# Mutations in a minibinder against an Ogr/Delta-type zinc finger protein

The starting design was a helical, 91-residue minibinder modelled against a zinc finger Ogr/Delta-type domain-containing protein from Enterobacteriaceae.

Target sequence: MRIKCPECGSRAIIKTTNPIHPQLSELYCACGDVNCGHTYVLQVSFKHTLSPSRKSLDDLLVGLIGSLGQKQKAELISRLSHSAAA

Starting design: SLARLRLIKRIILIILELIIPDAERGYRRYRRAGVSSRILRLIRQVIPRLRELRAMRRRAETEHEIKRVLINIIPAHNIYKALARRAEREQ

Binder helix 1 lay against the target's helices, from Leu57 to Ser83, while helix 2 made sparse polar contacts. Helix 3 ran past target Leu60 and Leu64, the loop from Phe46 to Lys55, and the strand residues around His21.

All structures and outcomes here were computed, not measured, and real binding may differ. Each variant was built on the best design so far, the current lead, and compared with it. All mutations were in the binder.

## 1. Tyrosine in place of Leu83

Leu83, in helix 3, rested on target Leu24. Tyrosine was predicted to be harmless. It kept that contact and hydrogen-bonded to target Gln43, but binder Gln45 lost its bond to the same residue, so the changes may have cancelled.

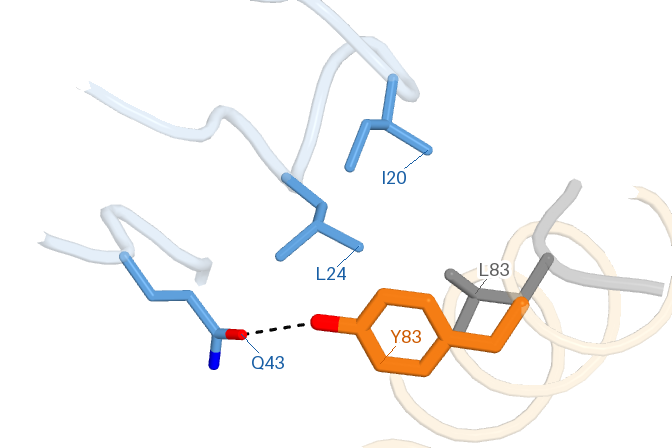
Tyrosine in place of Leu83 near target Ile20, Leu24 and Gln43, with the old side chain gray, the new one orange and target residues blue. Each close-up shows one of several predicted models, with close polar atoms joined by dashes; some don't hold up in repeat predictions, and the text doesn't count them.

## 2. Glutamate in place of Asn78

Asn78, in helix 3, lay against target His21. The calculation neither favored nor disfavored glutamate, although it added a hydrogen bond to that histidine.

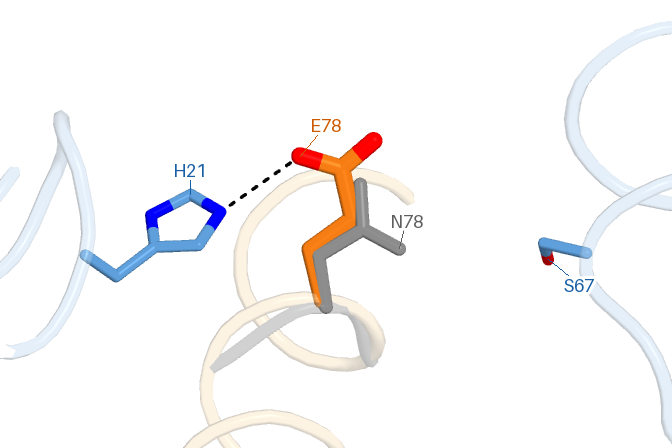
Glutamate in place of Asn78, with target His21 and Ser67.

## 3. Valine in place of Ile19 and Asn78

Ile19, in helix 1, grazed target Leu68 and Gln72, and Asn78 touched target His21. The pair was predicted to be harmless. Both valines kept similar contacts, suggesting that packing on His21 did not require a polar group.

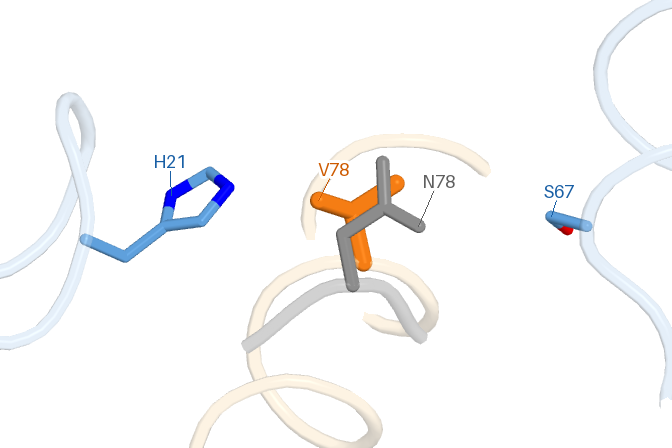
Valine in place of Asn78, with target His21 and Ser67.

## 4. Isoleucine in place of Leu18

Leu18, in helix 1, packed against target Gln72, Glu75 and Leu76. The calculation was indifferent to the swap. Isoleucine, an isomer of leucine, covered the same residues, and binder Asp22 gained a hydrogen bond to target Gln72.

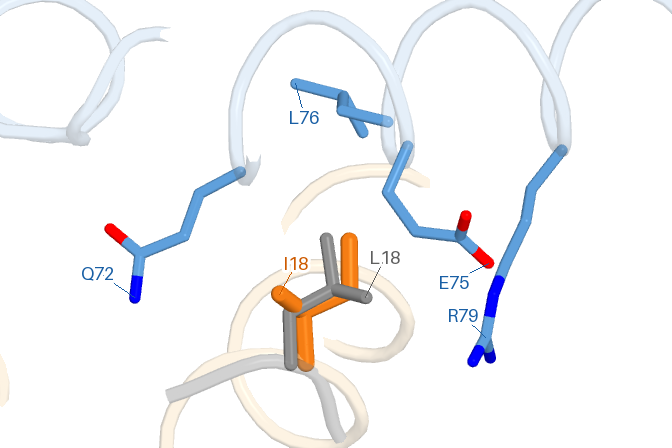
Isoleucine in place of Leu18, with target Gln72, Glu75, Leu76 and Arg79.

## 5. Phenylalanine in place of Arg38

Arg38, in helix 2, formed a salt bridge with target Glu26. Phenylalanine was predicted to be harmless. Its ring lay on target Ile20 and Glu26, perhaps offsetting the lost charge pair.

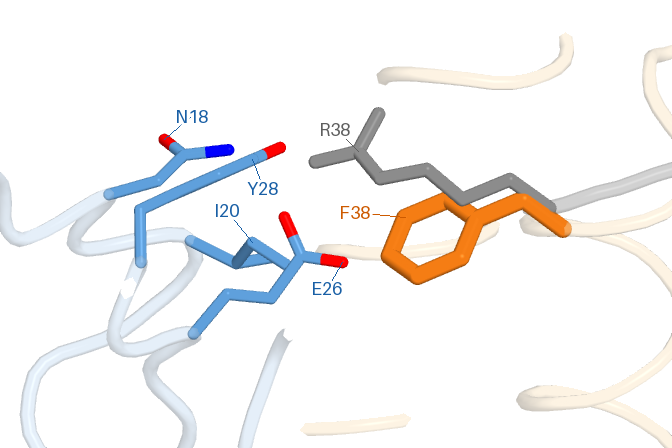
Phenylalanine in place of Arg38, with target Asn18, Ile20, Glu26 and Tyr28.

## 6. Methionine in place of Ile8

Ile8, in helix 1, sat against target Leu57 and Leu61. No predicted benefit or harm followed. Methionine reached target Asp58 as well as both leucines, apparently serving the same nonpolar role.

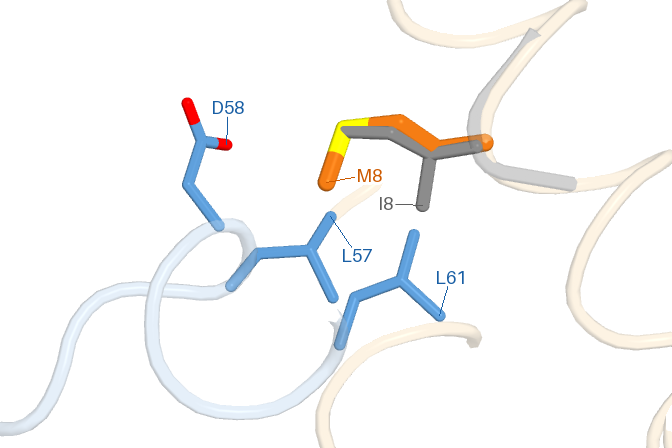
Methionine in place of Ile8, with target Leu57, Asp58 and Leu61.

## 7. Histidine in place of Arg38

This mutation again replaced the arginine paired with target Glu26. It was predicted to be neutral. Histidine hydrogen-bonded to the glutamate; with phenylalanine also tolerated, the salt bridge seemed dispensable.

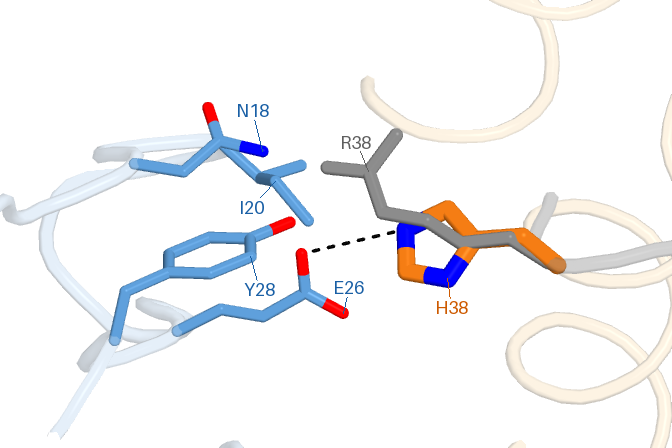
Histidine in place of Arg38, with target Asn18, Ile20, Glu26 and Tyr28.

## 8. Alanine in place of Lys67

Lys67, in helix 3, packed on target Pro52 and Leu60 and hydrogen-bonded to the backbone of target Ser53 and Lys55. Alanine was predicted to be harmless, even though it only brushed target Leu57 and Leu60. New packing by binder His64, Leu70 and His77 may have compensated.

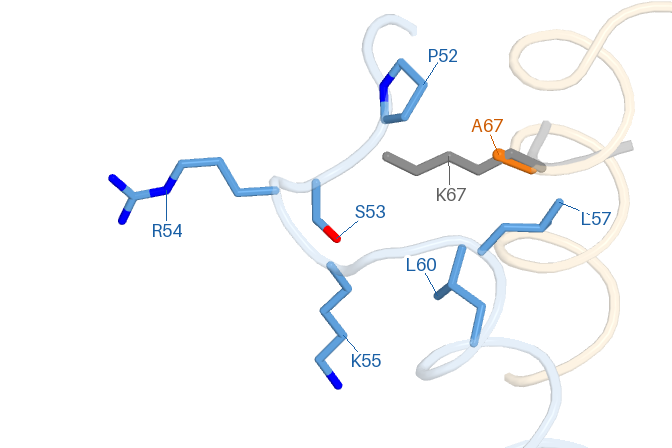
Alanine in place of Lys67, with target Pro52 through Lys55, Leu57 and Leu60.

## 9. Glutamine in place of Arg10 and leucine in place of Asn72

Arg10, in helix 1, touched target Leu80 and hydrogen-bonded to target Ser83 and the Arg79 backbone. Asn72, in helix 3, touched target His48 and bonded to the Thr49 backbone. The calculation rated the variant about level with the current lead. Gln10 kept Leu80 and Ser83, and Leu72 kept His48. Neither backbone bond survived, so neither appeared essential.

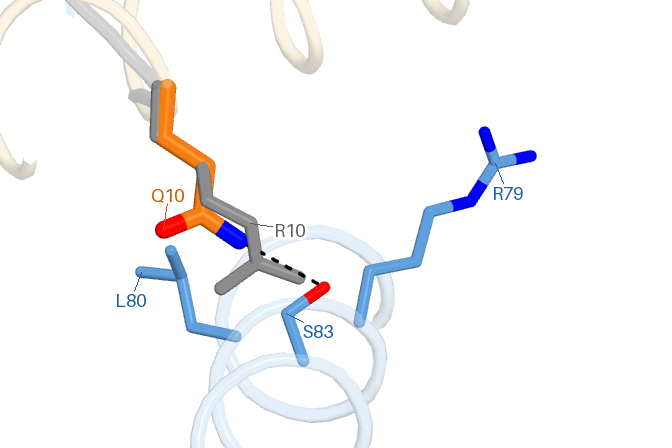
Glutamine in place of Arg10, with target Arg79, Leu80 and Ser83.

## 10. Aspartate in place of Asn72

Asn72, which met the target loop at His48 and Thr49, was now changed alone. Aspartate was favored by the calculation, and this variant became the current lead. It kept the backbone bond, added a hydrogen bond to the Thr49 side chain, and packed against target Phe46, His48 and Thr49. A carboxylate accepts hydrogen bonds well, which probably suited the threonine hydroxyl.

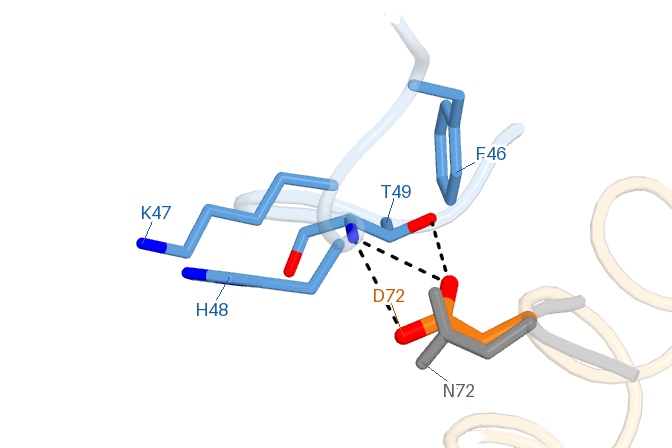
Aspartate in place of Asn72, with target Phe46, Lys47, His48 and Thr49.

## 11. Valine in place of Ala82

Ala82, in helix 3, sat against target His21. Valine was predicted to be harmful. It still touched His21, but binder Leu83 lost contact with target Leu24, suggesting that the branched side chain nudged the helix away.

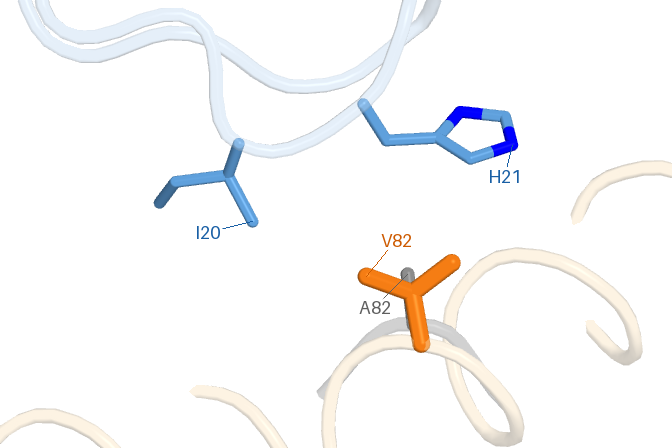
Valine in place of Ala82, with target Ile20 and His21.

## 12. Tryptophan in place of Glu17 and tyrosine in place of Ile19

In helix 1, Glu17 formed a salt bridge with target Arg79, and Ile19 skimmed target Leu68 and Gln72. The calculation strongly disfavored the pair and could not place the binder reliably. Added bulk or the lost salt bridge may have been responsible, but the mutations' effects could not be separated.

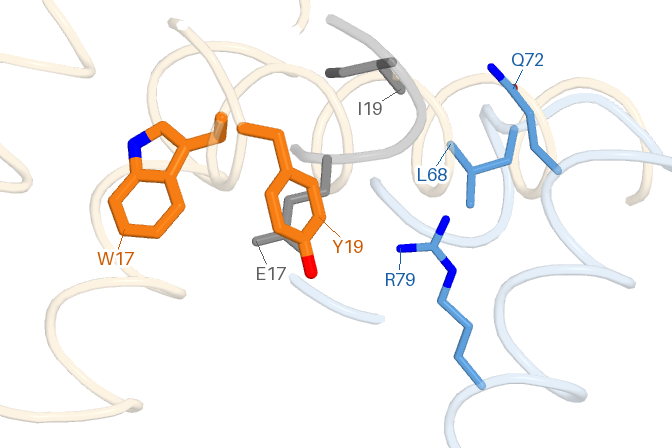
Tryptophan in place of Glu17 and tyrosine in place of Ile19, laid onto the earlier design's pose beside target Leu68, Gln72 and Arg79.

## 13. Arginine in place of Lys81

Lys81, in helix 3, hydrogen-bonded to the backbone of target Ser67. Arginine was predicted to be harmless. It kept the bond and packed on the serine, suggesting that either long, basic side chain would serve.

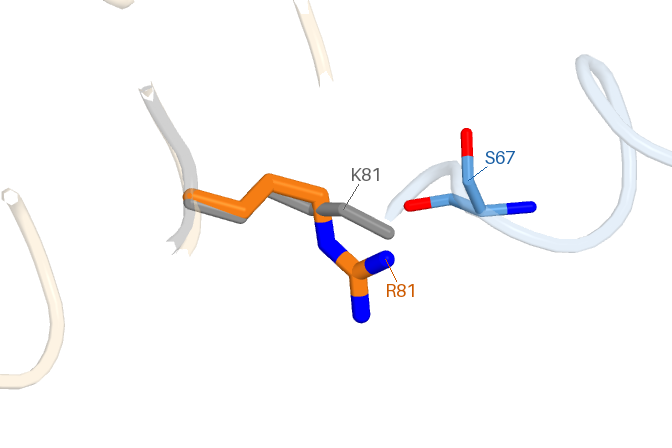
Arginine in place of Lys81, with target Ser67.

## 14. Isoleucine in place of Pro75

Pro75, in helix 3, rested on target Phe46. Isoleucine was predicted to be helpful and joined Asp72 in the current lead. It packed on target Gln23 as well as Phe46, although binder Ile11 and Ile71 lost some contacts. The gain may have come from broader nonpolar coverage, or from restoring the helical backbone hydrogen bond that proline cannot donate.

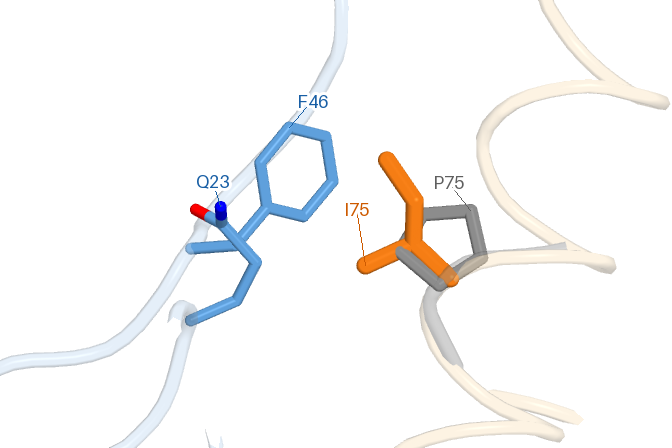
Isoleucine in place of Pro75, with target Gln23 and Phe46.

## 15. Phenylalanine in place of Lys67

In the current lead, Lys67 lay along target Pro52, Leu57 and Leu60 and bonded to the loop backbone. The calculation disfavored phenylalanine. The ring kept the packing and reached target Ser56, but the backbone bonds disappeared, and binder Leu70 and Ile73 came off target Leu64. Since alanine had shed the same bonds harmlessly, bulk was the likelier cause.

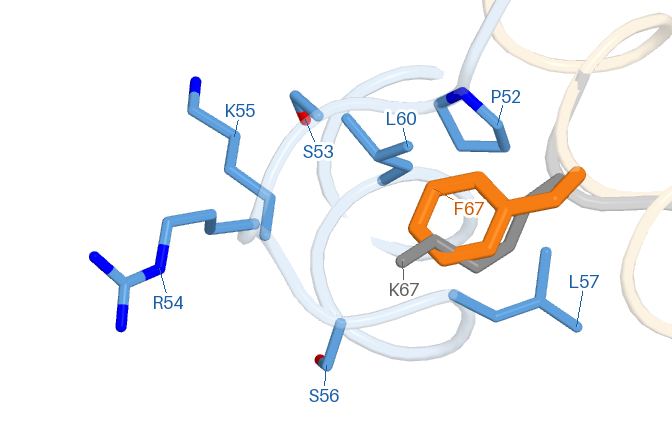
Phenylalanine in place of Lys67, with target Pro52 through Leu57 and Leu60.

## 16. Isoleucine in place of Leu18 and glutamate in place of Asn78

Leu18 packed on target Gln72, Glu75 and Leu76, while Asn78 now made only slight contact with target His21. Together the mutations were predicted to be helpful, and both entered the current lead. Ile18 kept the same partners, Glu78 packed against and hydrogen-bonded to His21, and binder Asp22 bonded to target Gln72. Each mutation had been neutral in the starting design, so small gains may have added up, or depended on Asp72 and Ile75.

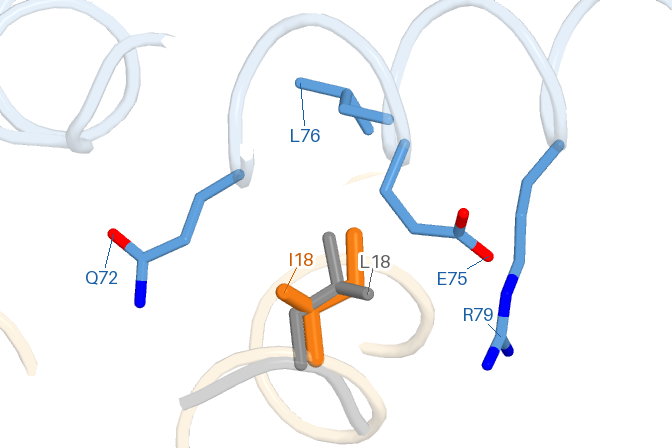
Isoleucine in place of Leu18, with target Gln72, Glu75, Leu76 and Arg79.

## 17. Valine in place of His64

His64, in helix 3, leaned on target Pro52. Valine made no appreciable predicted difference. It also packed on the proline, so this contact seemed not to need a ring.

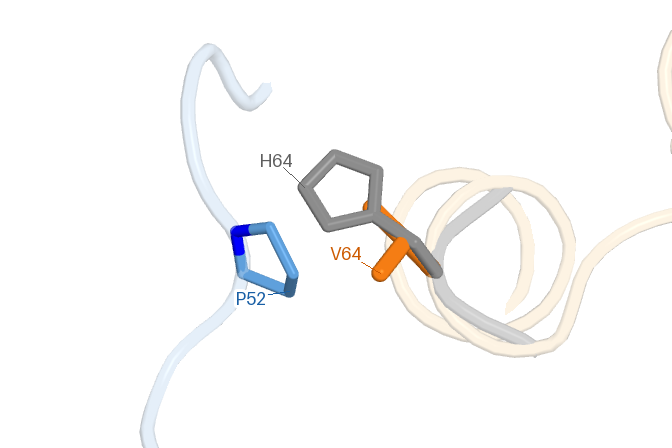
Valine in place of His64, with target Pro52.

## 18. Phenylalanine in place of Leu5

Leu5, in helix 1, scarcely reached target Leu57. The mutation was predicted to be harmless. Phenylalanine made no consistent target contact, as might be expected at the edge of the interface.

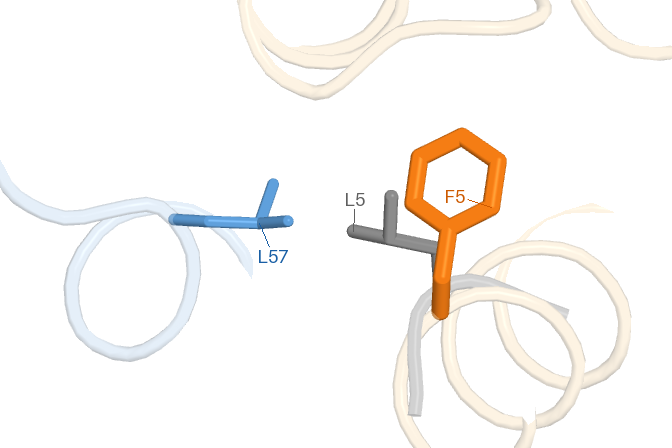
Phenylalanine in place of Leu5, with target Leu57.

## 19. Histidine in place of Glu63

Glu63, in helix 3, packed against target Leu57. Histidine was neither favored nor disfavored. It kept that contact, while binder Leu70 and Ile73 left target Leu64, so that loss alone probably did not explain the harm from Phe67.

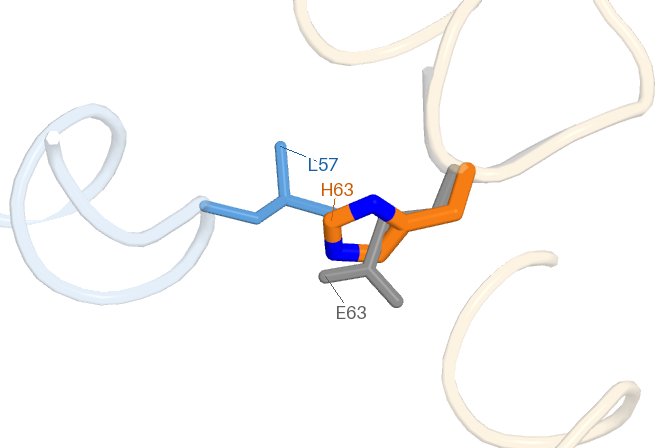
Histidine in place of Glu63, with target Leu57.

## The final design and the target's preferences

The best design was variant 16, carrying Ile18, Asp72, Ile75 and Glu78. The calculation favored it over the start by a large margin and modelled its interface confidently.

Final design: SLARLRLIKRIILIILEIIIPDAERGYRRYRRAGVSSRILRLIRQVIPRLRELRAMRRRAETEHEIKRVLIDIIIAHEIYKALARRAEREQ

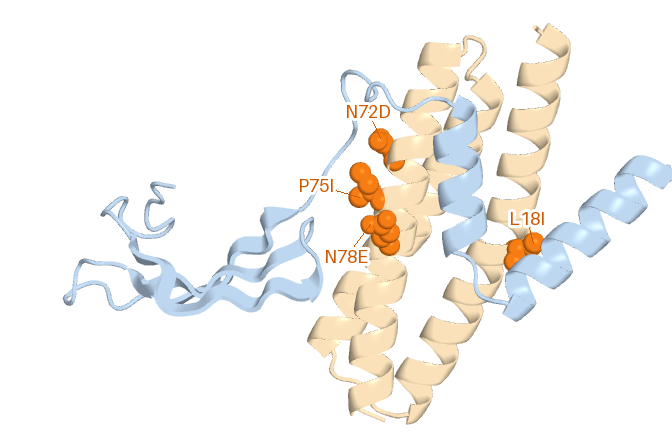
The whole final complex, with the target pale blue, the binder pale orange and side chains that differ from the start as orange spheres.

The modelled interface rested on aliphatic side chains at binder positions 8, 11, 14, 15, 18, 66, 70, 71, 73 and 74, covering target Leu57, Leu60, Leu61, Leu64, Leu68 and Leu76. Most of these positions were not varied.

Along helix 3, the predictions favored aspartate at 72 to hydrogen-bond with target Thr49, and nonpolar isoleucine over proline at 75, against target Phe46 and Gln23. Glutamate at 78, facing target His21, was favored when combined with isoleucine at 18. Positions 5, 38, 63, 64, 81 and 83 tolerated the changes tried, and an added contact did not by itself ensure a gain.

The predictions argued against added bulk in three cases: valine for alanine at 82, phenylalanine at 67, and tryptophan at 17 together with tyrosine at 19.